A phenylalanine on one of the target's strands lay at the heart of the site, met in the starting model by aromatic side chains from a nanobody's CDR2 and CDR3. The target was a cupin domain-containing protein from Balneolaceae. All structures and binding effects described here were predicted by computation, and none was measured at the bench.

Target sequence: MTVKEIKKQLESSKNPVAKAFHIGDHFKVLLFGFKKGMKLEDHKAHHPTKLLVIEGDVIYHQNKKDIRLKQHDEVDIPAEVAHSVGALEDSMILLTQG

Starting nanobody: EVKLVESGGGLVQPGGSLRLSCAASGGDFEVYNMGWYRQTPGKQRDLVADINFLDATKYGDSVKGRFTISRDNTKNTVYLQMNSLKPEDTAVYYCARHRFGMPPKEDDEDDYWGQGTQVTVSS

Folding the sequences together gives this model.
């Protein structure tokens, strides 16, 4: 129960909690949980990646712009471009890369 | 508990190749950043190569084009392929696991280091 495990670990974590949701030969699906105020700092992805907000409210930062994403909003993340994510509320996001 | 075990070091002639391996335990291998660092006596550990949780790679300037980092999720192992080795590559090589998009910190509870493997490049 990946989402339940993430929420449980968040009770005692100072940082976002990540779990592999499903990994195949040609794709990767990760889940990240956040308490309000937590951040994924600037990083890059090797392959094009899609972010979906399952719960909550986040700010996605790329190229000097911020995009607010609410539950069920999504954004495409281009390969090799630095980006970050900050939680405005307790949140759960799904990242797919393939 | 997370444990990192390096292997594959040794003595090699200039121009030769070695492949280092780092076997990780403790689960969730795919969601962490993995890296290789090296240290010579009296100096700080230097970045050699890093592969992040989304498979983006970063290399130290002196090894670009000669070294390749990769990971195998089925074996929970990260590799460093070292080609065209030079005497300047002689060092103890450490495997590290660290938090997303961040270099390892000595005091971070989520950062881990292996015990190191010696690589010696000599005629």
């Amino acid at each position: 129960m990946t989402v339940k495990e993430i929420k449980k670990q968040l009770e005692s974590s100072k940082n976002p909690v990540a779990k592999a949701f499903h990994i195949g030969d040609h794709f990767k699906v990760l889940l990240f949980g956040f308490k309000k105020g937590m951040k994924l700092e600037d990083h890059k992805a090797h392959h094009p990646t899609k972010l979906l907000v399952i719960e909550g409210d986040v700010i996605y930062h790329q190229n000097k712009k911020d995009i607010r994403l609410k539950q069920h909003d999504e954004v495409d993340i281009p390969a090799e471009v630095a980006h970050s994510v900050g939680a405005l509320e307790d949140s759960m996001i799904l990242l797919t890369q393939g | 508990e997370v444990k990192l075990v390096e292997s594959g070091g040794g003595l090699v002639q200039p121009g030769g190749s070695l492949r280092l391996s780092c076997a990780a335990s403790g689960g969730d291998f795919e969601v962490y950043n993995m890296g290789w660092y090296r240290q010579t006596p009296g100096k700080q550990r230097d970045l050699v190569a890093d592969i992040n949780f989304l498979d983006a790679t970063k290399y130290g300037d002196s090894v670009k084009g000669r070294f390749t980092i990769s990971r195998d999720n089925t074996k929970n192992t990260v590799y460093l392929q070292m080609n065209s080795l030079k005497p300047e590559d002689t060092a103890v090589y450490y495997c590290a696991r660290h938090r997303f998009g961040m270099p390892p910190k000595e005091d971070d509870e989520d950062d881990y280091w292996g015990q190191g493997t010696q690589v010696t490049v000599s005629s």

Numbering runs sequentially along each chain, without an antibody scheme. Every mutation was in the binder and was made on the baseline, meaning the best design up to that point.

## Design 1

N52E, F53L and A56F together made predicted binding far weaker. Binder N52 had hydrogen-bonded to the backbone of target K44, while F53 lay against the target's L30, F32 and H43, and A56 against its K44 and A45. The variant could not be placed reliably, so the added charge, lost ring and extra bulk all remained suspects.

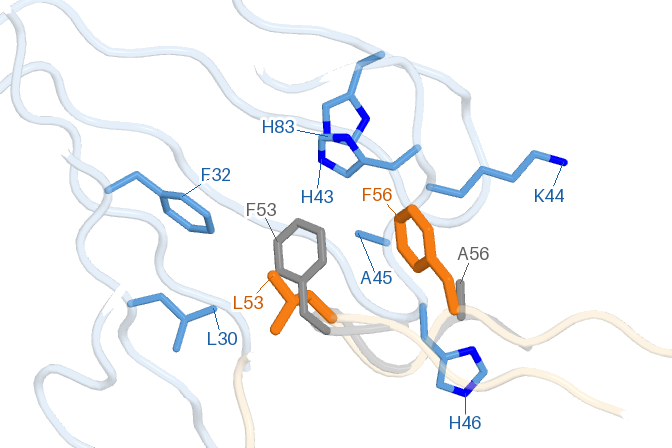
A56F and F53L overlaid on the baseline pose near target L30, F32, H43, K44 and A45, with old side chains gray, new ones orange and target residues blue. Dashes in these pictures mark polar contacts in a single prediction; the text counts only contacts that most of the models share.

## Design 2

With D55Q alone, predicted affinity was much lower. The aspartate had formed a salt bridge with target K28, and the variant had no dependable binding mode. Glutamine can hydrogen-bond but is neutral, which suggested that the charge mattered.

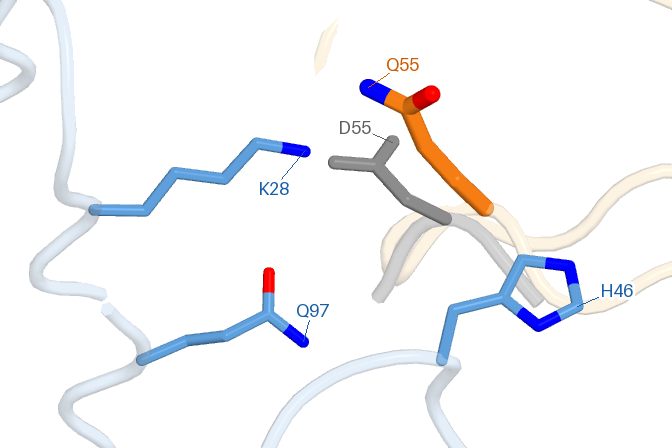
D55Q beside target K28, H46 and Q97.

## Design 3

N33D gave stronger predicted binding and became the baseline. Neither residue at this CDR1 position kept a contact with the target, but binder D110 gained a hydrogen bond to target N15. Any benefit was probably indirect.

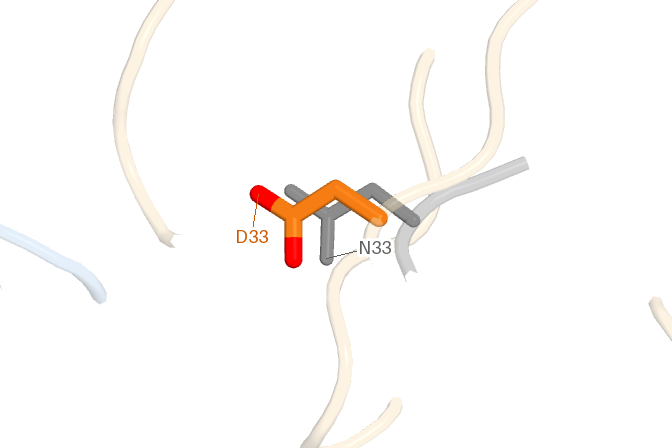
N33D, with no target residue near enough to draw.

## Design 4

A56S and M102R raised predicted affinity, and both were carried forward. Serine stayed against target K44 and A45, and its hydroxyl added a hydrogen bond to target E80. Binder M102 had rested on target E41, whereas arginine found no lasting partner. The new bond was a plausible source of the gain, though neither mutation was tested alone.

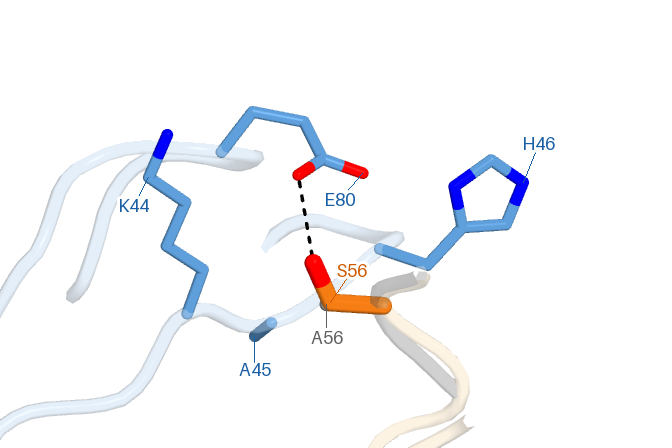
A56S among target K44, A45, H46 and E80.

## Design 5

After F53L, S56K and E109S, predicted binding was far weaker, with no reliable pose. The mutations removed the ring lying on target F32 and H43, the hydroxyl bonded to target E80, and a salt bridge to target K14. Any of these losses could have contributed.

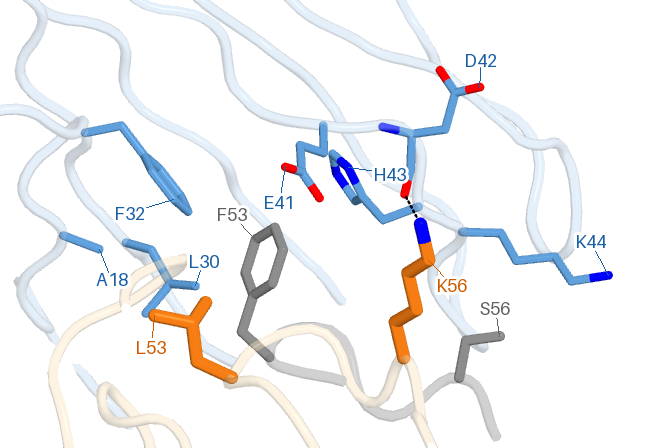
F53L and S56K with target L30, F32, H43 and K44.

## Design 6

L54T with D110S lowered predicted affinity sharply and left the binder's placement uncertain. L54 had nestled against target A45 and Q97, its backbone hydrogen-bonding to target H46 and Q97, while binder D110 had bonded to target N15. The shorter, beta-branched threonine may have filled the leucine's space poorly, but its effect was not isolated.

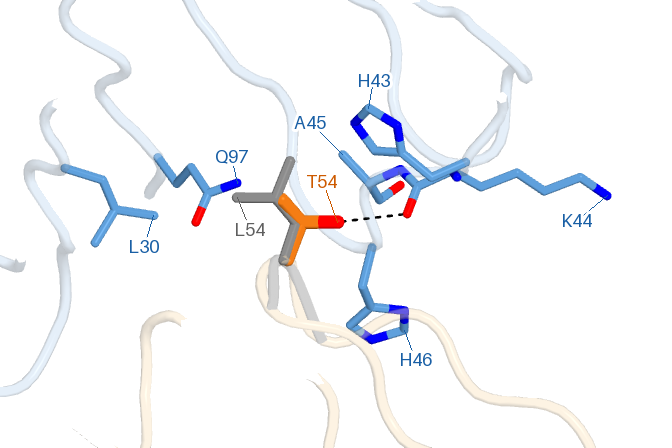
L54T near target A45, H46 and Q97.

## Design 7

Combining D28N, N52I and D55S led to much weaker predicted binding and no trustworthy model of the complex. The binder's aspartates had formed salt bridges with target K19 and K28, which neutral replacements could not do. Isoleucine also lacked the amide that had bonded to the backbone of target K44.

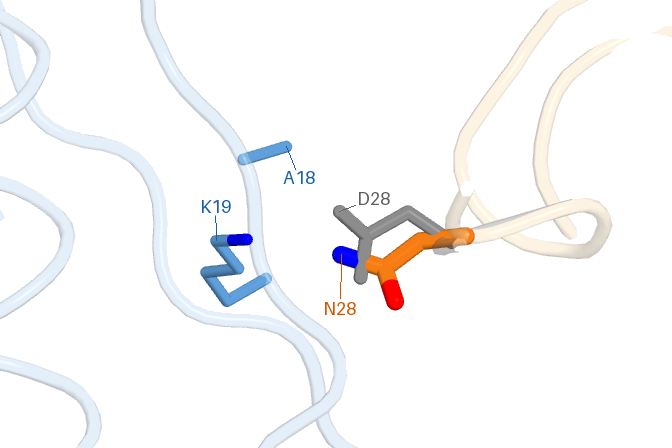
D28N overlaid on the baseline pose beside target A18 and K19.

## Design 8

For N52E, L54S and D110E, predicted affinity was far lower, and no clear pose emerged. The original residues had engaged the target's K44 backbone, its A45 and Q97, and its N15, respectively. Glutamate cannot donate a hydrogen bond as asparagine can, and serine offers little nonpolar surface, so both CDR2 mutations were plausible causes.

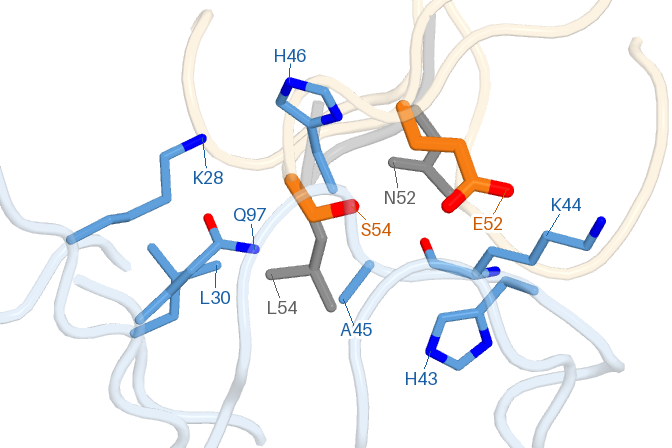
L54S and N52E overlaid on the baseline pose near target K44, A45, H46 and Q97.

## Design 9

F100P, P104E and E109P strengthened predicted binding, and all three entered the baseline. Binder F100 had touched target A18, F32 and L40, while proline reached only F32. The salt bridge from binder E109 to target K14 disappeared, and position 104 had no stable contact before or after.

In exchange, binder G101 formed a backbone-to-backbone hydrogen bond with target E41, and binder P103 settled against the same residue. Proline restricts the backbone, so the mutations may together have favored a CDR3 shape that fitted better.

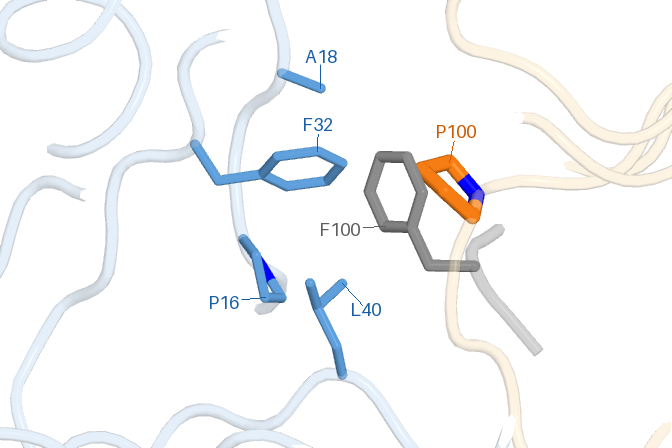
F100P with target P16, A18, F32 and L40.

## Design 10

E30W resulted in lower predicted affinity. Tryptophan lay against target A20 and I23, just as glutamate had, so the larger ring found no new partner. Binder R71 also came close to target K28, and repulsion between these positive charges may have explained the decline.

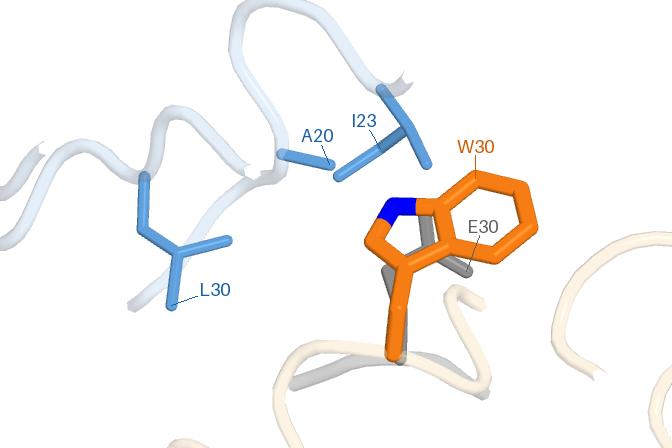
E30W beside target A20, I23 and L30.

## Design 11

D55L and S56R left predicted binding far weaker, without a credible pose. Leucine could not keep the salt bridge to target K28, echoing D55Q. Arginine might in principle have paired with target E80, as serine had through its hydroxyl, but there was no sign of a rescue.

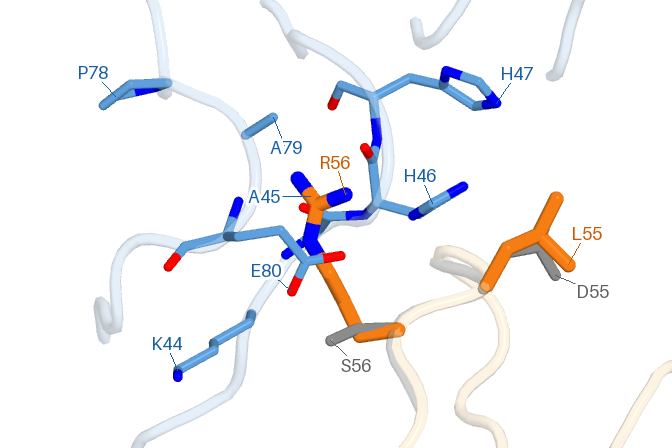
S56R and D55L overlaid on the baseline pose near target K44, A45, H46 and E80.

## Design 12

With S56A, P100L and D110S, predicted affinity fell steeply. Alanine remained against target K44 and A45 but lost the bond to target E80. Leucine contacted target V17 and A18 instead of F32, and binder position 110 lost a marginal contact with target N15. The missing bond and a more flexible CDR3 were both possible reasons.

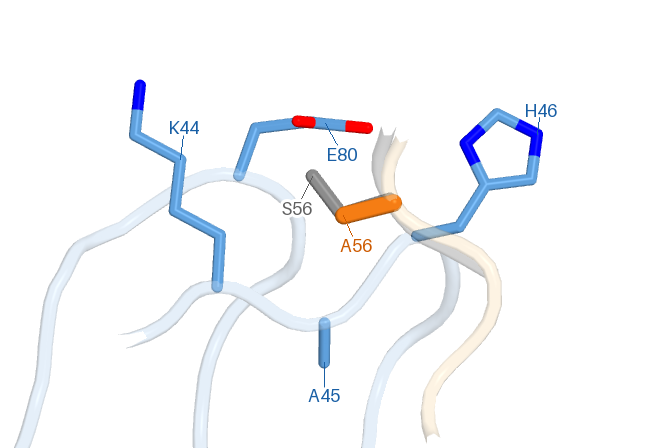
S56A among target K44, A45, H46 and E80.

## Design 13

R99F, P103K and K105R produced much weaker predicted binding. Phenylalanine spread over target N15, P16 and L40 but gave up the arginine's hydrogen bond to N15. Lysine lost the proline's contact with target E41, and binder position 105 had no steady partner either way. The wider nonpolar contact apparently did not offset the other changes.

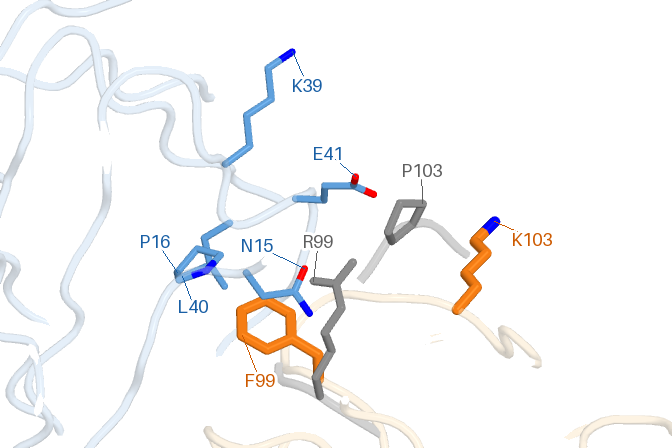
R99F and P103K with target N15, P16, L40 and E41.

## Design 14

Pairing S56M with D110S made predicted affinity far lower and the pose unreliable. Binder D110 had only grazed target N15, whereas S56 sat against the target's K44 and A45 and bonded to its E80. That pointed toward the methionine, although every design containing D110S also fared badly.

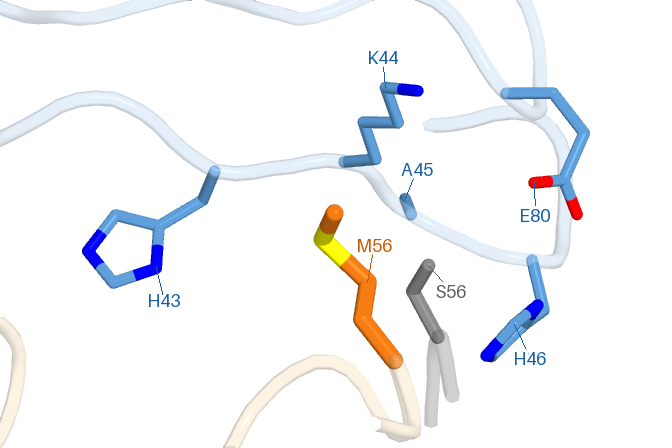
S56M near target K44, A45 and E80.

## Design 15

L54H on its own weakened predicted binding greatly. Histidine kept the contact with target A45 and the backbone bond to target H46, and it hydrogen-bonded to target Q97, but the leucine's packing and backbone bond there were gone. Binder D55 also lost its salt bridge to target K28. New contacts from the binder's E30 backbone to target K28, and from binder V31 to target L30, did not compensate. The polar ring seemed to disturb the seating of CDR2.

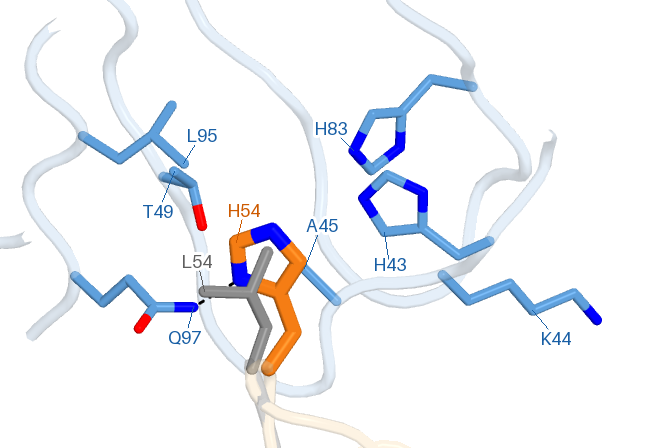
L54H with target H43, A45, L95 and Q97.

## Design 16

F53I, S56W and P103R brought much lower predicted affinity, and the binder could not be positioned with confidence. The replaced residues had engaged the target's patch around F32, its K44, A45 and E80, and its E41, respectively. Tryptophan may have been too large for the serine's place, but the effects could not be separated.

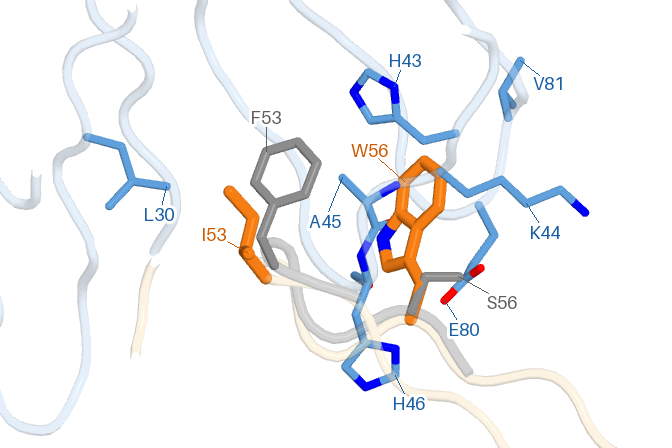
S56W and F53I overlaid on the baseline pose near target L30, H43, K44, A45 and E80.

## The resulting nanobody

Design 9 was the best overall, carrying N33D, A56S, F100P, M102R, P104E and E109P. Its predicted binding was far stronger than that of the starting nanobody, and its interface was modelled with confidence.

Final sequence: EVKLVESGGGLVQPGGSLRLSCAASGGDFEVYDMGWYRQTPGKQRDLVADINFLDSTKYGDSVKGRFTISRDNTKNTVYLQMNSLKPEDTAVYYCARHRPGRPEKEDDPDDYWGQGTQVTVSS

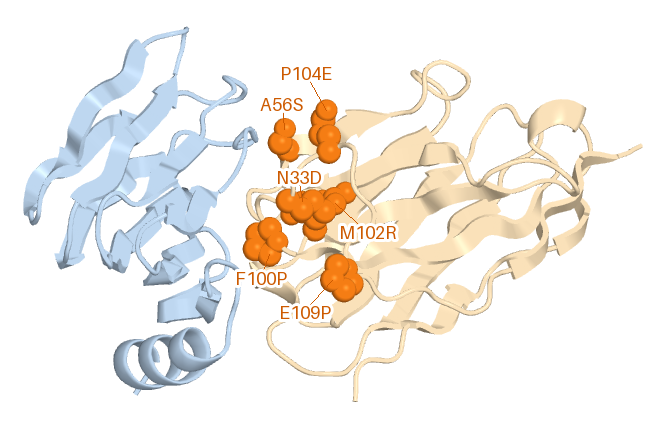
The whole final complex, with the target pale blue, the binder pale orange and side chains that differ from the start as orange spheres.

## What the predictions favored

Binder CDR2 appeared to carry the interface. Single mutations gave the clearest evidence, favoring an acidic residue at 55 opposite target K28, and leucine over histidine at 54 against target A45 and Q97. Combined mutations suggested keeping an amide at binder 52 for the backbone of target K44, an aromatic ring at 53 for target L30, F32 and H43, and a small hydroxyl-bearing side chain at 56 for target E80.

In CDR3, the predictions favored binder R99 bonded to target N15, followed by P100, G101 and P103 lying along target F32 and E41, though these were never tested singly. In CDR1, they preferred aspartate at 33 despite its lack of direct contact, and the best design retained binder D28 opposite target K19.

The predictions argued against neutralizing binder D55, placing tryptophan at 30 or putting a polar residue at 54. Less certainly, they also disfavored trading the ring at 53 for an aliphatic side chain or adding bulk at 56.